A minibinder against bacterial ribosome hibernation promoting factor

The target was the ribosome hibernation promoting factor of bacteria.

Target sequence: MQLQFVGKNIDVTPALKSFTTEKMKSLEKRFTNITSVNVVFHVEHNSHVAEATVHMDGTEIHAHAQDDDMYKAINLVVDKLLGQMTKHKEKIIDSHR

Starting binder sequence: NDESELERRLRALNEGNEVATRLAKRAKRRAGITDPLATTKMKAALFDKYSPKQIQELDGSDAAVEWLASL

Predicted structure:
């Protein structure tokens, strides 16, 4: 799994990269067909925004969240991605019926 | 083995993140800090200095709160 970080208007610290990398491994545990994840961080109107796009075998799954704490924002993004990736997996199972 | 180790690391990370949030909130209250970036800055300092397991051991630490408040 390739993991890329972009800070639009903030520096992406080593601590934030490490935290996010470990959290994204929780997705890789459940889904073995992840090719890459692009993560974007920015601050807008005194709110921290995290966005992530997961690339899976020709499909893209996108989530975003905001919080006054970037570490909480990324947790929310990971939770949203997990739900969407699970839903995508269920569609594939149904299509093989 | 590998899955068990990842689960331990993720649990420690999640619990450390919760402790880090509690420490940052206490530091903000003590110092009267209203900066919207303060929580992220304080948690970055904690994660940069300590492992997630070490952060868990700081729960309730007045010294950690005072250090964060001085940032």
């Amino acid at each position: 799994m390739q993991l890329q970080f972009v800070g639009k208007n903030i520096d992406v610290t080593p601590a934030l990269k490490s935290f996010t990398t470990e959290k994204m491994k929780s997705l890789e545990k459940r889904f073995t067909n992840i090719t890459s994840v692009n993560v974007v961080f920015h601050v807008e109107h005194n709110s921290h925004v995290a966005e992530a796009t997961v690339h899976m075998d020709g499909t893209e799954i996108h989530a975003h969240a905001q919080d006054d704490d970037m570490y909480k924002a990324i947790n929310l993004v990971v939770d949203k991605l997990l739900g969407q990736m699970t839903k995508h997996k269920e569609k594939i199972i149904d299509s093989h019926r | 083995n590998d899955e068990s180790e990842l689960e331990r690391r993720l649990r420690a990370l999640n619990e450390g993140n919760e402790v880090a949030t509690r420490l940052a909130k206490r530091a903000k209250r003590r110092a009267g800090i209203t900066d919207p970036l303060a929580t992220t800055k304080m948690k970055a300092a904690l994660f940069d200095k300590y492992s997630p397991k070490q952060i868990q051991e700081l729960d309730g630490s007045d010294a950690a709160v005072e250090w964060l408040a001085s940032l």

All structures and binding outcomes described here were predicted by computation, and none was measured.

The first variant combined P36N, T40I and A44W, and its predicted affinity fell far below that of the starting design, the initial parent sequence. Binder T40, in the second helix, had hydrogen-bonded to target H48 and the backbone of target M70, while binder P36 had rested against target N46. Isoleucine lacks threonine's hydroxyl, and tryptophan needs far more room than alanine. Either might have mattered, but the variant could not be placed reliably on the target.

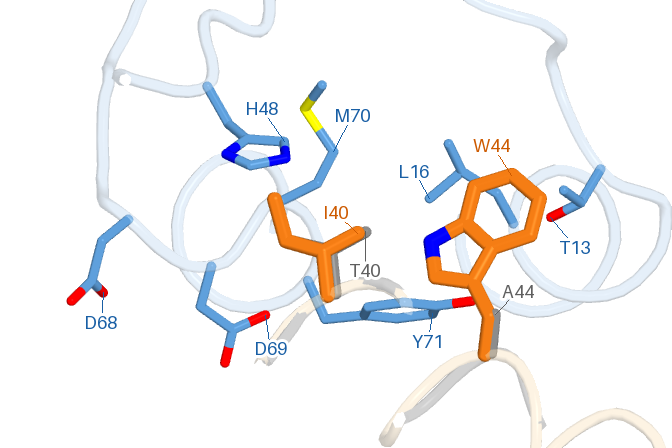
A44W and T40I laid onto the parent sequence's pose near target H48, M70 and Y71, with old side chains gray, new ones orange and target residues blue. The close-ups each come from a single predicted structure, whose polar contacts are dashed; the discussion ignores those that don't recur across predictions.

Predicted affinity after L6E, R9V and L13Y turned out much lower. In the first helix, binder L6 had lain against target K25 and K29, binder L13 against target F19 and K23, and binder R9 had formed a salt bridge with target E22. No dependable complex emerged, and the three effects could not be separated.

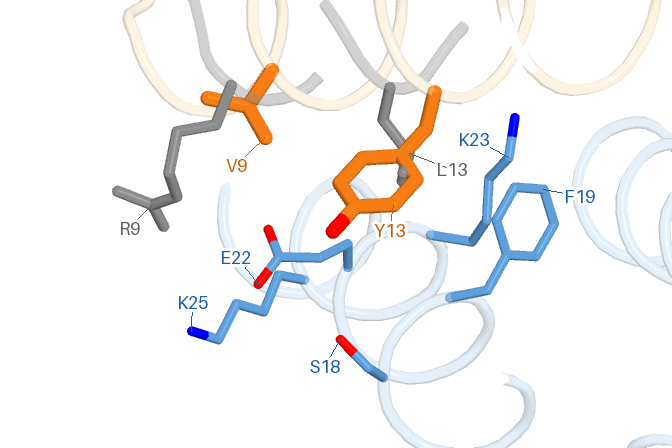
L13Y and R9V beside target F19, E22, K23 and K25.

For R9K with N17M, the computed verdict was strongly detrimental. Lysine kept the positive charge that had faced target E22, while methionine lengthened the first-helix side chain that had touched target F19. With the binding geometry uncertain, the contacts offered no explanation.

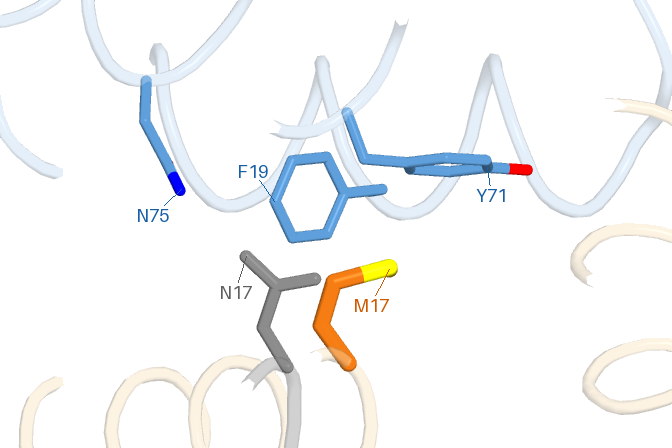
N17M near target F19, Y71 and N75.

Introducing R9V and T21Q gave much looser predicted binding. Valine could not preserve the salt bridge to target E22, and glutamine replaced a first-helix threonine that had leaned on target K72. No convincing arrangement was found. Position 9 had now changed in three poor variants, though never alone.

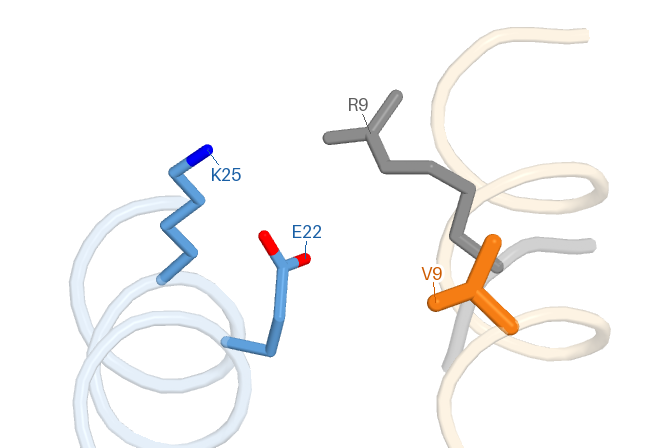
R9V beside target E22 and K25.

Judged against the parent sequence, N17L alone diminished predicted binding. The leucine retained contact with target F19 and also reached target Y71, but binder T40 stopped packing against target H48. A close approach of like charges, binder K25 and target K72, also disappeared. The local gain may have been outweighed by a shift in fit elsewhere.

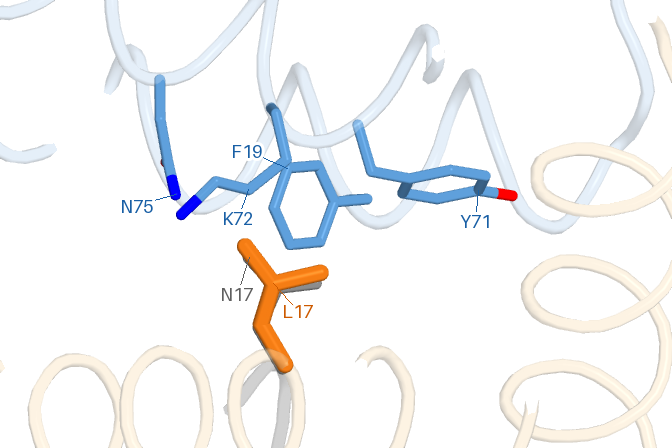
N17L among target F19, Y71, K72 and N75.

N17S also brought a decline in predicted affinity. The short serine only grazed target F19 and Y71, and binder L13 lost its contact with target K23. Serine was probably too small to support the packing here.

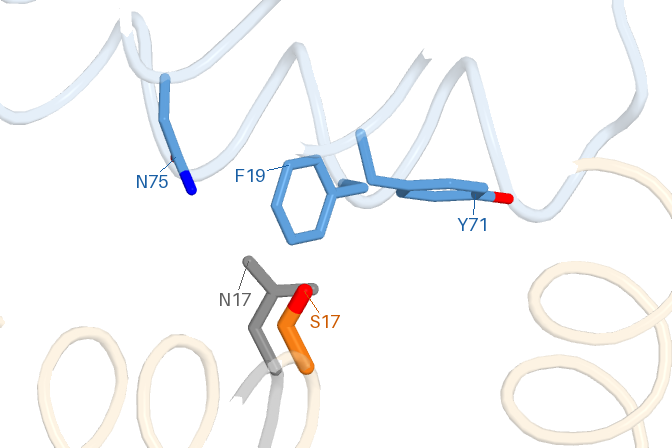
N17S near target F19, Y71 and N75.

Modelled affinity after L13E proved far lower. The leucine had nestled against target F19 and K23, whereas the variant had no well-defined placement. This single edit suggested that the site needed nonpolar packing, and that a carboxylate was poorly suited to lie beside the aromatic ring and the nearby target E22.

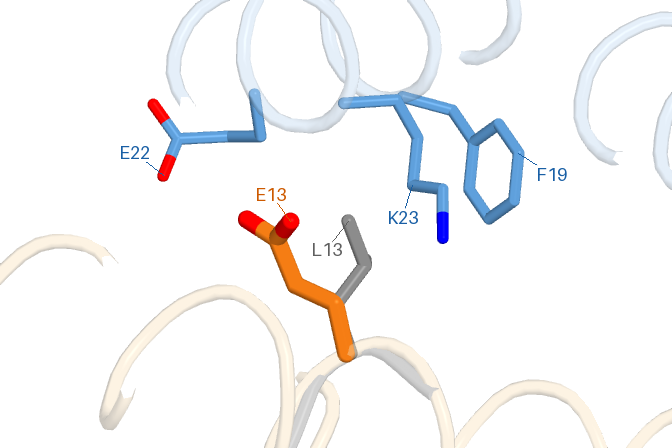
L13E laid onto the parent sequence's pose beside target F19, E22 and K23.

The computed verdict on N17I was severely detrimental. Asparagine had touched target F19, but with isoleucine no trustworthy complex was obtained. Because its isomer leucine had cost less, shape seemed to matter: branching next to the backbone may have fitted this helical site badly.

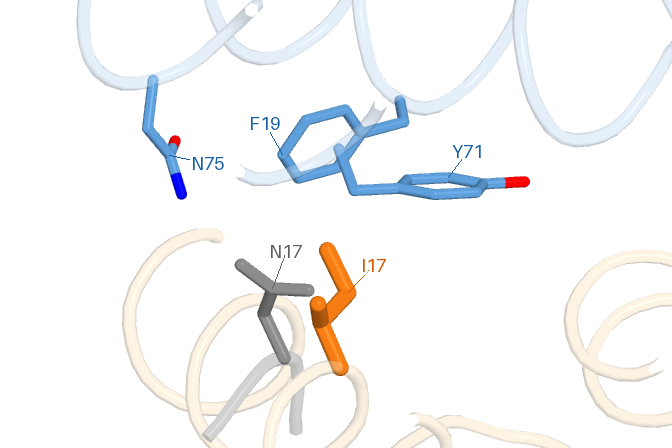
N17I near target F19, Y71 and N75.

Introducing D2E and N14E produced tighter predicted binding. In the first helix, binder N14 had hydrogen-bonded to target K23; glutamate made a salt bridge with that lysine and a hydrogen bond to target N75. Binder position 2 had no persistent target contact before or after. Charge pairing was a plausible explanation, although this variant isolated neither edit. Both were carried into the parent sequence.

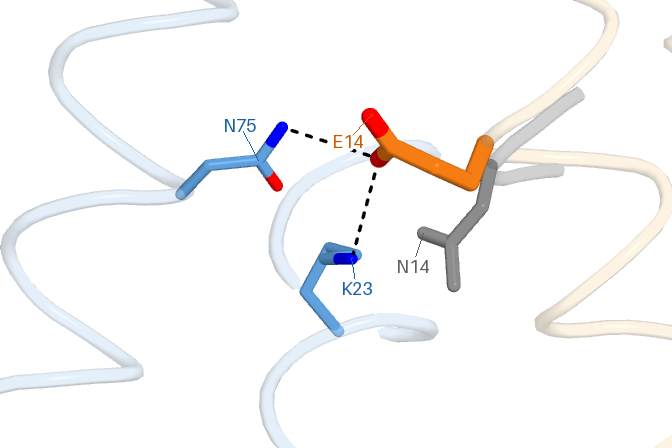
N14E with target K23 and N75.

Against the new parent sequence, R9D with A44I greatly diminished predicted binding. Aspartate put a negative charge where arginine had paired with target E22, which probably invited repulsion. Isoleucine added bulk where binder A44 had just brushed target T13, A15 and Y71. The model was too uncertain to show what either new residue did.

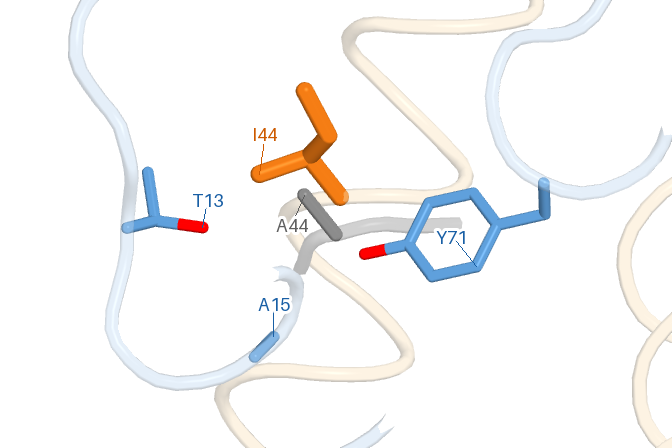
A44I near target T13, A15 and Y71.

L6E, N17L and K43I together caused a steep decline in predicted affinity. Binder K43, in the second helix, had lain along target D69 and Y71 and formed a salt bridge with the aspartate, which isoleucine could not do. L6E also placed a charge at a packing site. No reliable complex remained from which to apportion the loss.

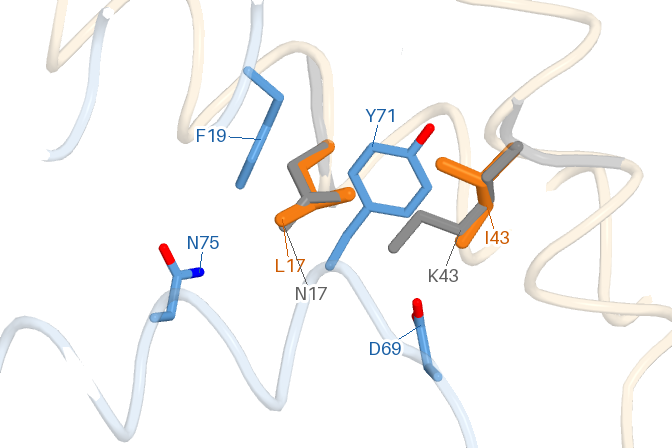
N17L and K43I laid onto the parent sequence's pose near target F19, D69 and Y71.

Predicted affinity following A44D turned out higher. Where alanine had hardly reached the target, aspartate packed against target T13 and Y71 and hydrogen-bonded to both. These target residues carry hydroxyl groups, natural partners for a short carboxylate, so the site appeared to reward polar complementarity. The poor variants containing tryptophan or isoleucine here were consistent with that reading, though they had carried other edits. A44D joined the parent sequence.

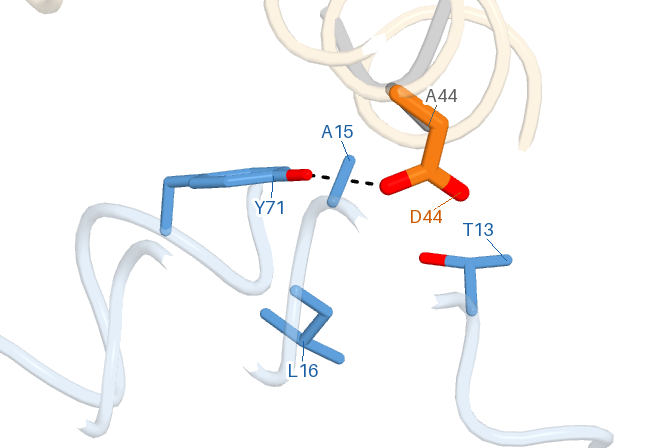
A44D among target T13, A15, L16 and Y71.

For L6Q, K43H and D44I, the computed verdict was heavily detrimental. Isoleucine could not make the aspartate's hydrogen bonds to target T13 and Y71. Histidine, shorter than lysine and mostly neutral, was probably a poorer partner for target D69, and glutamine made binder position 6 polar. The complex was not confidently predicted, leaving each edit's share unknown.

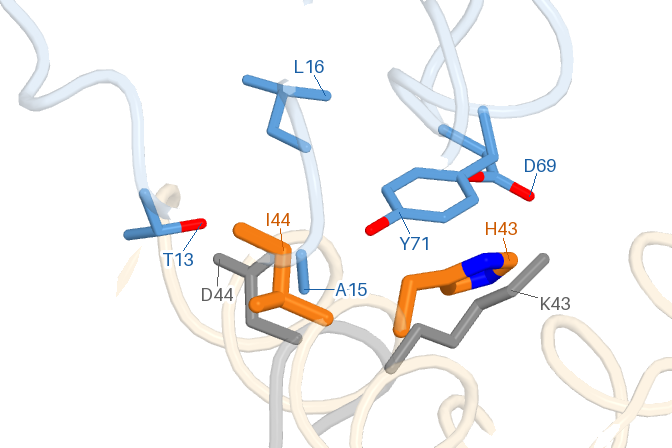
D44I and K43H near target T13, D69 and Y71.

Introducing E14L and K43G led to much looser predicted binding. The edits removed the binder's salt-bridge partners for target K23 and D69, and glycine, which tends to destabilize helices, left no side chain to meet target Y71. The variant found no clear seat on the target.

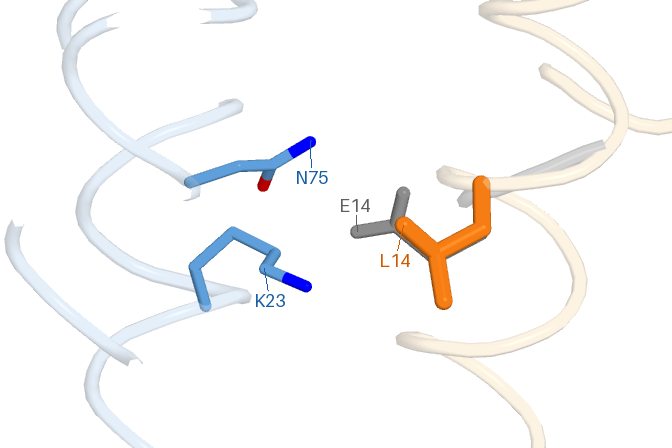
E14L laid onto the parent sequence's pose near target K23 and N75.

Compared with the parent sequence, R9E, L13R and T40Y sharply diminished predicted binding. Glutamate reversed the charge facing target E22, arginine replaced the leucine lying against target F19, E22 and K23, and tyrosine put a large ring where threonine had fitted against target H48 and M70. Each was a plausible liability, but no secure model distinguished among them.

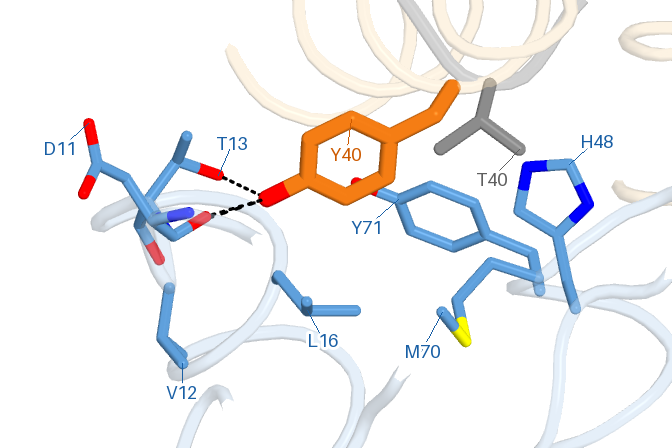
T40Y near target T13, L16, H48, M70 and Y71.

The reversion E14N brought no appreciable departure in predicted affinity. The salt bridge with target K23 became a hydrogen bond again, and binder L6 lost contact with target K29. Glutamate's earlier bond to target N75 was already absent from the parent sequence's model. The charge therefore seemed dispensable, at least with binder D44 present, which cautioned against crediting it for the earlier gain. The parent sequence kept E14.

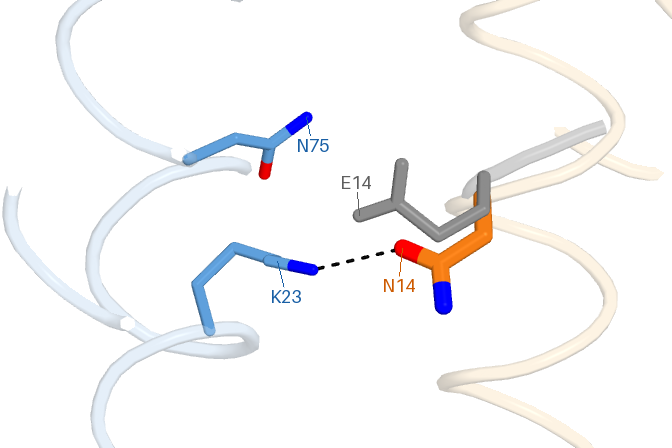
E14N with target K23 and N75.

Predicted affinity after K28R was essentially unchanged. Neither lysine nor arginine at this first-helix position made lasting contact with the target, and the charge was conserved. The edit was not retained.

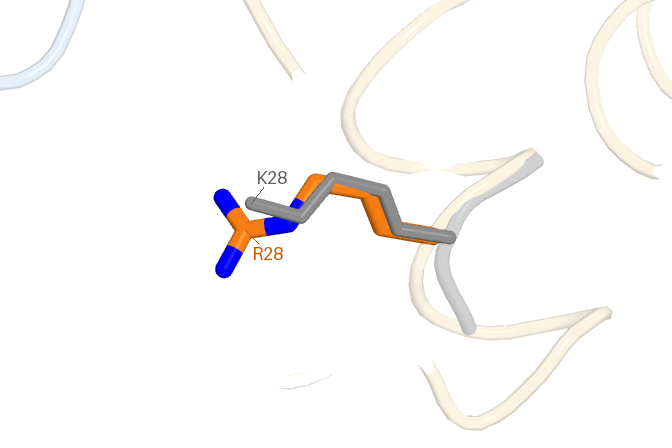
K28R, with no target residue near enough to be drawn.

For E14N, N17L and L37N together, the computed verdict was beneficial. Binder N14 hydrogen-bonded to target K23 in place of the salt bridge, and binder L17 extended its position's packing from target F19 to Y71. In the second helix, binder L37 had rested on target V43 and H48; asparagine instead hydrogen-bonded to that histidine. Binder T40 lost its packing against target H48 and M70 but kept its hydrogen bonds. E14N alone had been neutral, and N17L alone unfavorable in an earlier parent sequence, so the gain might have come from L37N or from the changed context of the leucine. No variant settled this, and all three edits were kept.

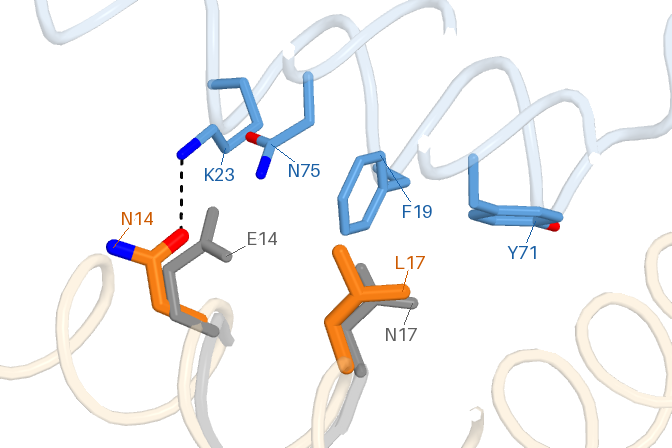
N17L and E14N among target F19, K23, Y71 and N75.

That variant was the best overall. It differed from the start by D2E, N17L, L37N and A44D, had a confidently modelled interface, and was predicted to bind far better than the starting design.

Final binder sequence: NEESELERRLRALNEGLEVATRLAKRAKRRAGITDPNATTKMKDALFDKYSPKQIQELDGSDAAVEWLASL

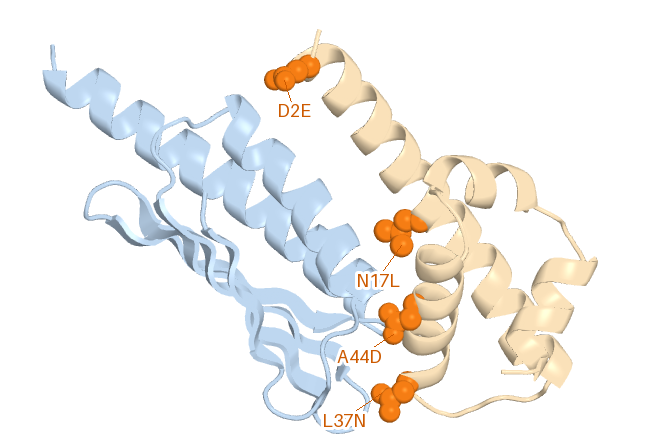
The whole final complex, with the target pale blue, the binder pale orange and side chains that differ from the start as orange spheres.

The predictions favored a first helix with a nonpolar face, in which binder L6, L10 and L13 covered the target helix bearing F19, E22, K23, K25 and S26. Beside them, binder E7 and R9 paired with target K29 and E22. Of these binder residues, only L13 was tested alone. Binder position 14 accepted either asparagine or glutamate as a polar partner for target K23. Binder position 17 depended on context: leucine bridged target F19 and Y71 in the best design, yet asparagine outperformed leucine, serine and especially isoleucine when nothing else changed.

On the second helix, the predictions favored compact hydrogen-bonding side chains and a matched charge. Aspartate at binder position 44, facing target T13 and Y71, was the clearest individual gain. The best design also had binder N37 and T40 bonded to target H48, binder K43 paired with target D69, and the unedited binder F47 against target F19 and Y71. The predictions argued directly against glutamate at binder position 13. On the weaker evidence of combined edits, they also argued against polar residues at binder position 6, replacement of binder R9 or K43, and bulky hydrophobic or aromatic side chains at binder positions 40 and 44.